# Mutating a minibinder against a Bacillales GNAT acetyltransferase

A phenylalanine on an exposed strand marks the binding site on this target, a GNAT family N-acetyltransferase from Bacillales. The 81-residue minibinder pairs its own strand with that one and lays two helices alongside. All structures and changes in binding are computational predictions, not measurements.

Target: MKNDETYILAIFDKNNQHIGMIDLVTIRRGIFQWGECGYFIHNQFWRNGYAYEALRKTLYIADKELEFHRLESHVNLDNDPSIKLLQKSGFEYECTRKNFIYEFEQWTDNHIYYINFDDNNNQQN

Starting binder: SFLRIPLMRRGKRPLTPEERAEHIKRLEEIIAAVREQIEATEDPRERAQLEMALAIYERLLAMLRAGDDSGVSVREVEVED

Predicted starting complex, target first:
């Protein structure tokens, strides 16, 4: 686990339908214990609360099984569905980084959302 | 989001033969399930999203079969709502 570089979480419902994917990437161990979280949910499943449930389960895995201290998620400024999901899931806005990630043939601004885990406080901020 | 999917990661410890076989088997099961779901999906946009996910899993499977297995892990997470 502590020499890990990437986790891909395949999200299925109880009927063995593929709902989406969550990844844990950009992992830095040692004194950091950081990771980056991204996700993709198929359009047909957004309305069932699956994204929230999957992300909450991923946070539990990251905290308790993988022993991360901190996860970040980087979102485009106009991605309101992701912003709402992150906030509902316990992520907090930290800052906006300019020309941070290359996408759509240009360098894009991104909001940085984060969550820091505590042994006894894995809930609201 | 997944528009920034990383190309490849390398860890420091190779998988044992038993671990690699288990990862391959799990990916094969995931791929089989996604293929059945694609065949049952009529909407072209929904199908295209499933095909994109399938391509990612197939690339990971090809990497594992070629011996490029360091640092990457695939896990299943079940949601119930």
């Amino acid at each position: 686990m502590k020499n890990d570089e990437t986790y891909i979480l395949a999200i299925f419902d109880k009927n063995n339908q593929h709902i989406g994917m969550i990844d844990l990437v950009t992992i830095r161990r040692g004194i950091f214990q950081w990771g980056e979280c991204g996700y993709f949910i198929h359009n047909q499943f957004w309305r069932n609360g699956y994204a929230y449930e999957a992300l909450r389960k991923t946070l539990y895995i990251a905290d308790k099984e993988l022993e991360f201290h901190r996860l970040e998620s980087h979102v485009n400024l106009d991605n309101d569905p992701s912003i709402k999901l992150l906030q509902k899931s316990g992520f907090e806005y930290e800052c906006t980084r300019k020309n941070f990630i290359y996408e759509f043939e240009q360098w894009t601004d991104n909001h940085i959302y984060y969550i820091n885990f505590d042994d006894n406080n894995n809930q609201q901020n | 989001s997944f528009l920034r999917i990383p190309l490849m990661r390398r860890g420091k410890r190779p998988l044992t033969p038993e671990e690699r076989a288990e990862h391959i088997k799990r990916l094969e099961e995931i791929i089989a399930a996604v293929r059945e779901q694609i065949e049952a999906t009529e909407d072209p946009r929904e199908r295209a999203q499933l095909e994109m996910a399938l391509a990612i899993y197939e690339r990971l499977l090809a990497m594992l079969r070629a011996g490029d297995d360091s640092g990457v892990s695939v896990r299943e997470v079940e949601v119930e709502d």

The phenylalanine is target F12, flanked by binder I30, A33 and E76. Each variant mutates the incumbent, the best binder so far, and is compared with it.

## S1→A and Y57→F

Binder S1 has no steady contact, while Y57, on the second helix, packs against target A10, H18 and M21 and hydrogen-bonds to H18. The modelled interaction gets much weaker, and no reliable pose emerges. Phenylalanine lacks the hydroxyl for that bond, a plausible cause, although S1 changes too.

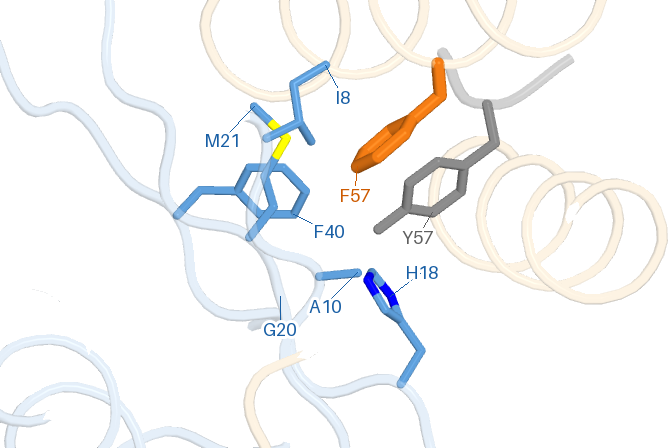
Y57→F near target A10, H18 and M21, with the old side chain gray, the new one orange and target residues blue. The close-ups each come from a single predicted structure, whose polar contacts are dashed; only those that persist from model to model count as bonds in the text.

## S1→N, A33→E and L50→F

S1 is free of the target, whereas helical A33 and L50 rest on target F12 and H42, respectively. The modelled interaction weakens. N1 stays free and F50 retains H42, but E33 only grazes target F12 and N16. A carboxylate may suit the aromatic face poorly.

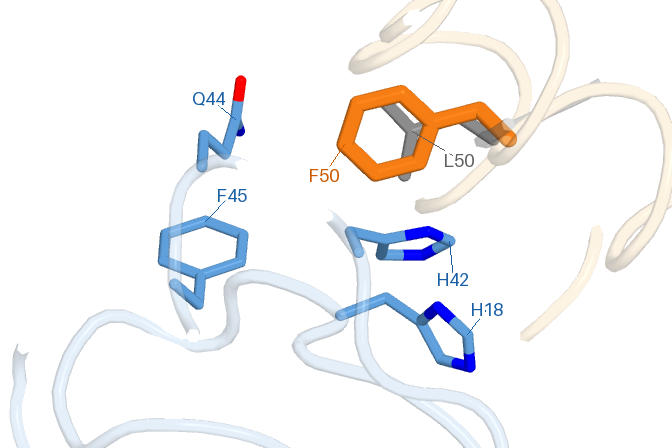
L50→F beside target H42, Q44 and F45.

## L50→W, G71→L and E78→R

L50 touches target H42, loop residue G71 pairs with the backbone of target E5 and T6, and strand residue E78 contacts target K14 and K57. The result is a weaker modelled interaction. W50 keeps H42 and R78 hydrogen-bonds to target N16, but L71 loses E5. The pose shifts and both helices lose packing, possibly to accommodate the added bulk.

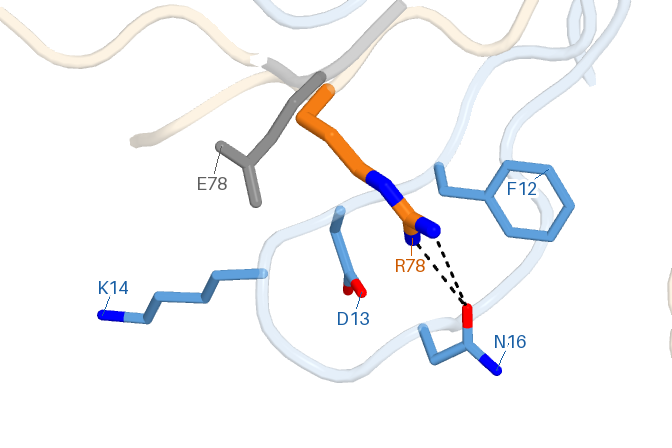
E78→R near target F12, K14 and N16.

## Y57→Q and V74→D

Y57 sits against target A10, H18 and M21, and strand residue V74 brushes target I8. The modelled interaction is far weaker, with no trustworthy pose to inspect. Glutamine lacks the ring, and aspartate is a poor strand former, so either could be responsible.

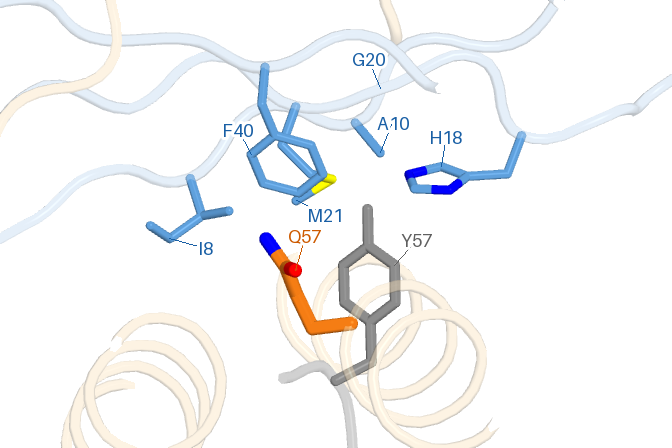
Y57→Q among target A10, H18 and M21.

## F2→K and S73→T

F2 has no consistent contact, while S73 pairs with the backbone of target T6 and I8 and packs on Y7. The modelled interaction is essentially unchanged. K2 remains unengaged and T73 repeats serine's contacts, as expected of a conservative mutation.

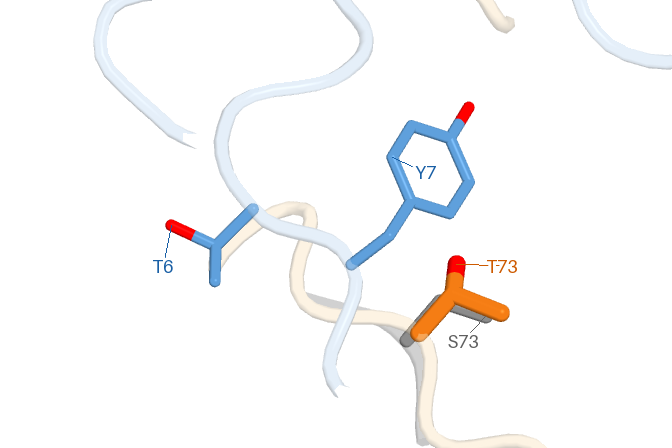
S73→T beside target T6 and Y7.

## V79→I and D81→N

V79, at the strand's end, nestles among target I11, D13, Y50, E53 and A54. Terminal D81 touches target Y50 and lies near the like-charged E53. The modelled interaction gets stronger, and this variant becomes the incumbent.

I79 keeps the same neighbours and may fill the pocket more fully. N81 keeps a backbone hydrogen bond to E53 while removing the side chain's charge, which probably eases repulsion. Their contributions cannot be separated.

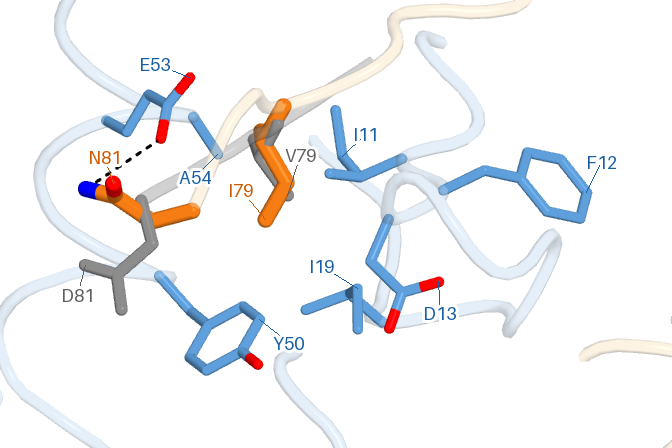
V79→I and D81→N near target I11, Y50, E53 and A54.

## R9→K and R75→Q

Loop residue R9 forms a salt bridge with target E5. Strand residue R75 forms another with target E65 and packs on L9 and I61. Here the modelled interaction weakens. K9 disengages, and Q75 keeps its backbone pairing and L9 but loses I61 and E65. The two missing salt bridges are a likely explanation.

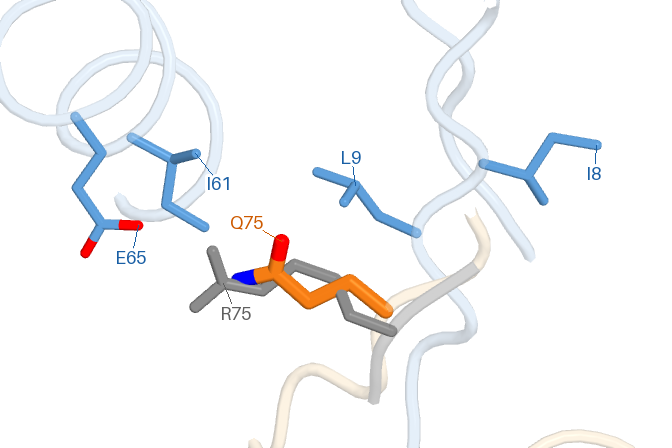
R75→Q near target L9, I61 and E65.

## L60→R and V74→L

Helical L60 and strand residue V74 both lightly touch target I8. This pair gives a weaker modelled interaction. L74 packs on I8, but R60 makes no steady contact, and the shifted pose loses helix packing on target Q17, H42 and Q44. Arginine may fit poorly in this nonpolar patch.

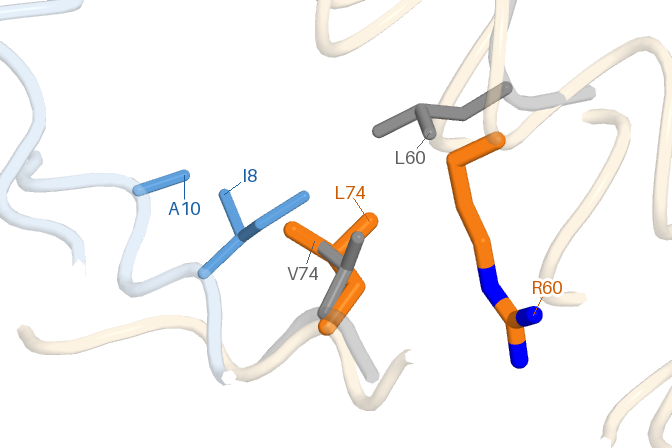
L60→R and V74→L near target I8 and A10.

## S70→N and I79→V

Loop residue S70 grazes target M1, and I79 occupies the pocket by target I11 and Y50. The modelled interaction gets weaker. N70 has no steady partner, the pose moves, and V79 retains isoleucine's neighbours. This is consistent with the pocket preferring the larger residue, though the mutation at 70 clouds the comparison.

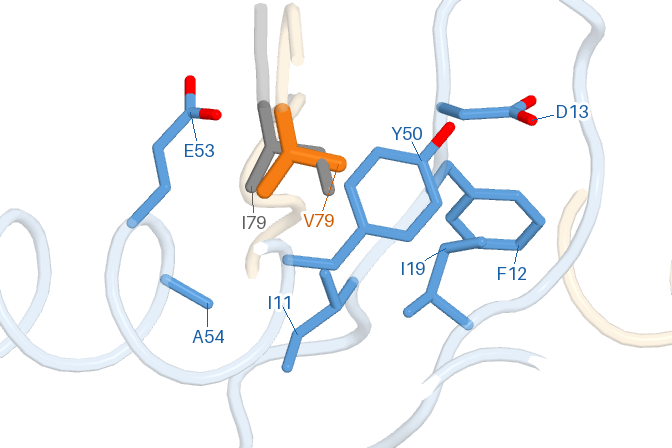
I79→V among target I11, Y50, E53 and A54.

## V74→R, E76→I and E78→R

Along the binder strand, V74 skims target I8, E76 lies on F12, and E78 on K14. The modelled interaction is weaker. R74 and I76 keep similar contacts, while R78 trades K14 for a hydrogen bond to N16. The pose shifts and binder R75 loses its packing on target L9 and I61, which may outweigh the new bond.

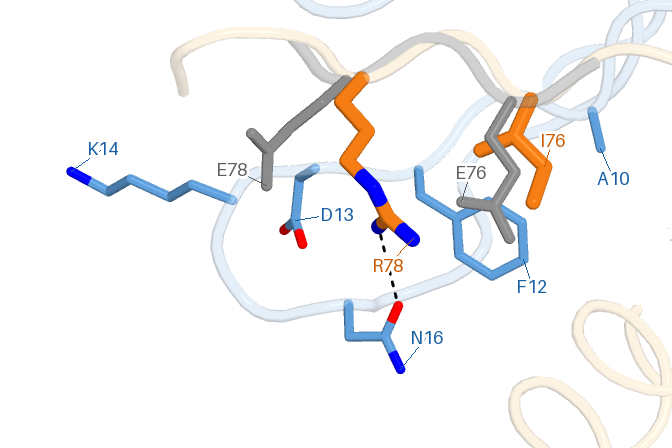
E76→I and E78→R near target F12, K14 and N16.

## K12→A and E76→K

Binder K12, in a loop, has no stable contact, and E76 packs on target F12. The modelled interaction strengthens, so both mutations are carried forward.

Binder A12 just reaches target E5. K76 keeps F12 and adds a hydrogen bond to target N16, suggesting that lysine's aliphatic stem and polar tip each find a partner. Binder F2 and R4 also gain packing on target M21 and I101, so the benefit may be spread more widely.

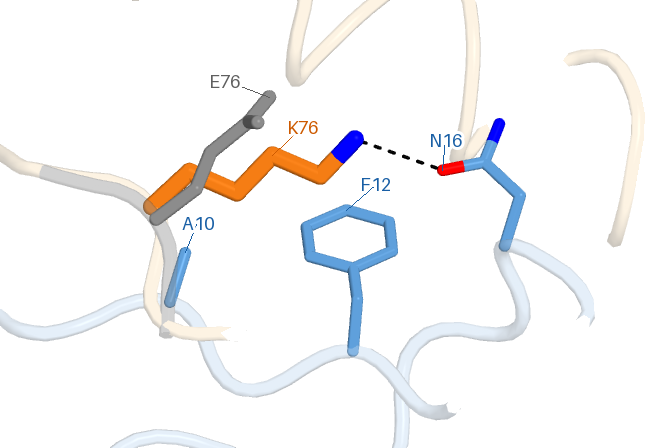
E76→K beside target F12 and N16.

## E46→D, S73→T and R75→K

E46, on the second helix, touches target Q44. S73 lies on target Y7, and R75 contacts target L9, I61 and E65. The modelled interaction gets stronger, making this the new incumbent.

D46 keeps Q44, and T73 adds a hydrogen bond to target E5. K75 preserves the E65 salt bridge while exchanging I61 for Y7. A closer fit along the strand is plausible, but S73→T brought no gain in its earlier setting, and no mutation can take sole credit.

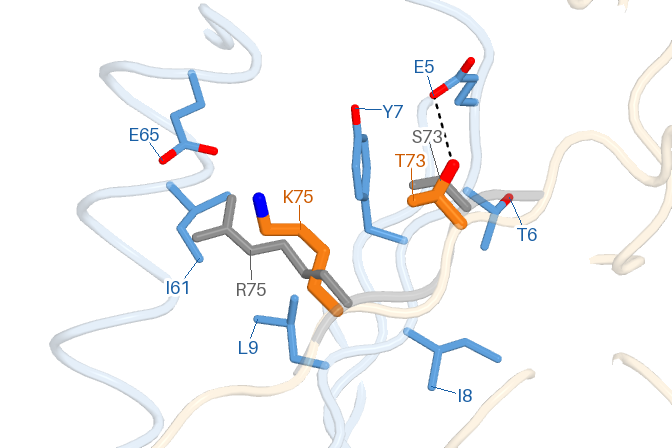
S73→T and R75→K near target E5, Y7, L9 and E65.

## Q49→L and T73→L

Helical Q49 packs on target F40, H42 and N43 and hydrogen-bonds to the N43 backbone. T73 hydrogen-bonds to target E5. The modelled interaction holds steady, and the incumbent stays. Both side-chain bonds disappear, along with the H42 contact, but the remaining packing and strand pairing persist. Neither bond appears essential.

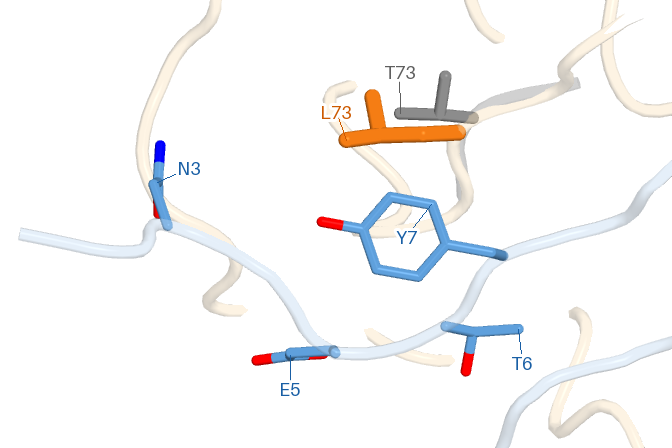
T73→L near target E5, T6 and Y7.

## Y57→A and E78→K

Y57 contacts target A10, H18 and M21, whereas E78 only skirts target F12, D13, K14 and K57. The modelled interaction becomes much weaker. K78 packs on D13 and K14, but A57 has no steady contact, and binder I79 loses target I11. Removing the tyrosine probably leaves a gap, in keeping with both earlier variants at this position.

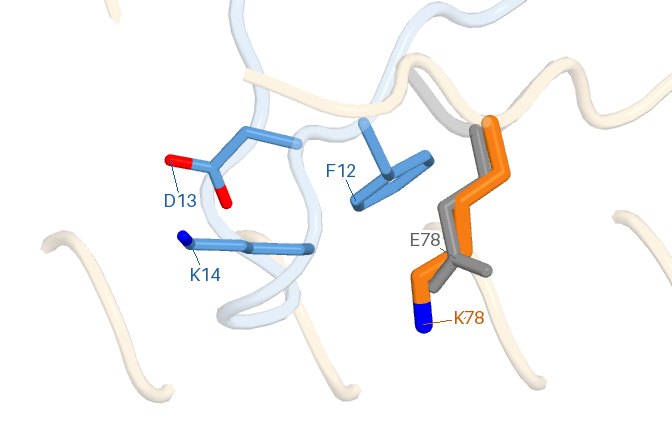
E78→K beside target F12, D13 and K14.

## L3→P, A53→M and E80→D

L3, in the N-terminal loop, contacts target D23. Helical A53 barely reaches target H18, M21 and H42, and the backbone of terminal-loop E80 bonds to target E53. The modelled interaction changes little, leaving the incumbent in place.

P3 moves to target M21, and M53 packs on H18, M21, F40 and H42. D80 forms a salt bridge with target K57 but sits near E53. That repulsion and some lost strand packing may offset the gains.

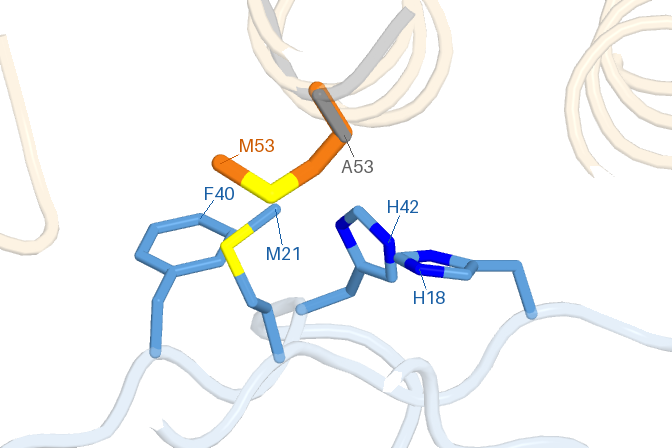
A53→M among target H18, M21, F40 and H42.

## A40→R and A53→M

A40, on the first helix, has no regular partner, and A53 makes only glancing contacts. The modelled interaction stays level, and neither mutation is kept. R40 brushes target N15, N16 and Q17, while M53 packs as before. The contacts do not explain the lack of gain.

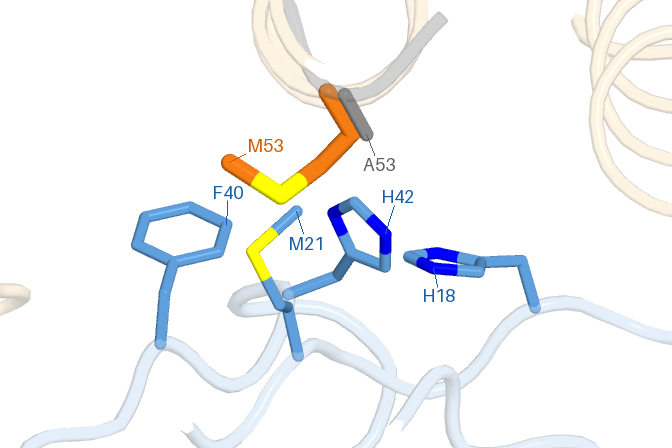
A53→M facing target H18, M21, F40 and H42.

## L3→P and A53→M

L3 packs on and hydrogen-bonds to target D23, and A53 faces target H18, M21 and H42. There is no appreciable change in the modelled interaction, so the incumbent remains. P3 rests on target M21 and F40, and M53 again packs broadly. This space seems to tolerate methionine without rewarding it. The similar outcome with E80→D suggests that mutation adds little.

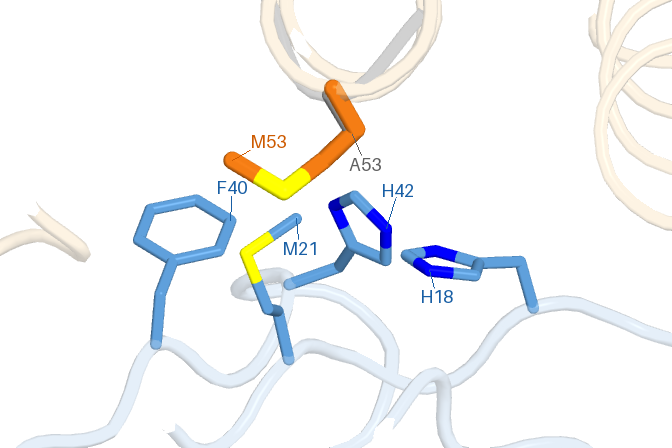
A53→M near target H18, M21, F40 and H42.

## K75→Y and K76→Y

K75 forms the salt bridge with target E65, and K76 lies on target F12 and hydrogen-bonds to N16. The modelled interaction gets weaker. Both tyrosines retain the packing, and Y75 adds target I61, but the two polar links vanish. Aromatic bulk apparently cannot replace them.

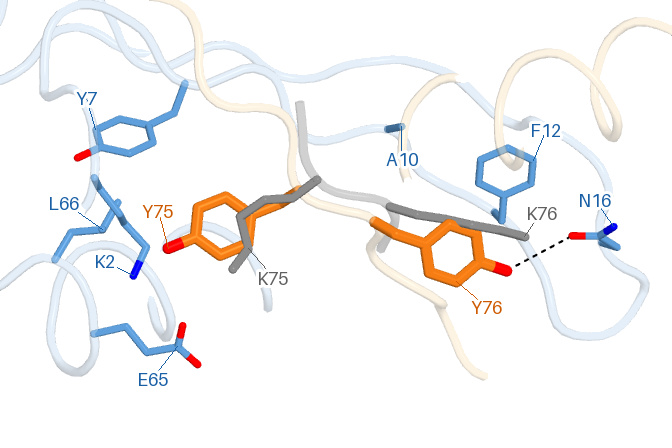
K75→Y and K76→Y near target Y7, F12, N16 and E65.

## The final design

The best design carries K12→A, E46→D, S73→T, R75→K, E76→K, V79→I and D81→N. Its modelled interaction is much stronger than the starting binder's, and its interface is predicted with confidence.

Final binder: SFLRIPLMRRGARPLTPEERAEHIKRLEEIIAAVREQIEATEDPRDRAQLEMALAIYERLLAMLRAGDDSGVTVKKVEIEN

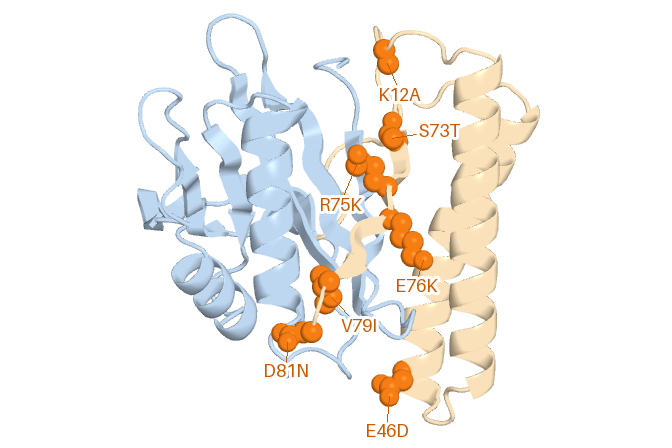
The final complex, with the target pale blue, the binder pale orange and side chains that differ from the start as orange spheres.

## What the target wants

The predictions favor a binder strand paired with the target backbone from T6 to F12. Along it, they favor a positive side chain at binder 75 for target E65, and lysine at 76 to cover F12 and reach N16. V77 packs on target L9 and I11, and isoleucine appears to suit 79, in the pocket by target I11 and Y50. A neutral side chain at 81 avoids repelling target E53.

On the helices, the predictions favor keeping Y57, with both ring and hydroxyl, against target A10, H18 and M21. Binder I30 and A33 supply nonpolar cover for F12.

Replacing Y57 is the clearest thing to avoid. Weaker modelled interactions also accompany an uncharged residue at 75, aromatics at 50, basic residues at 78, and charges at 33, 60 or 74. Each was tried only alongside other mutations, so these preferences remain inferences.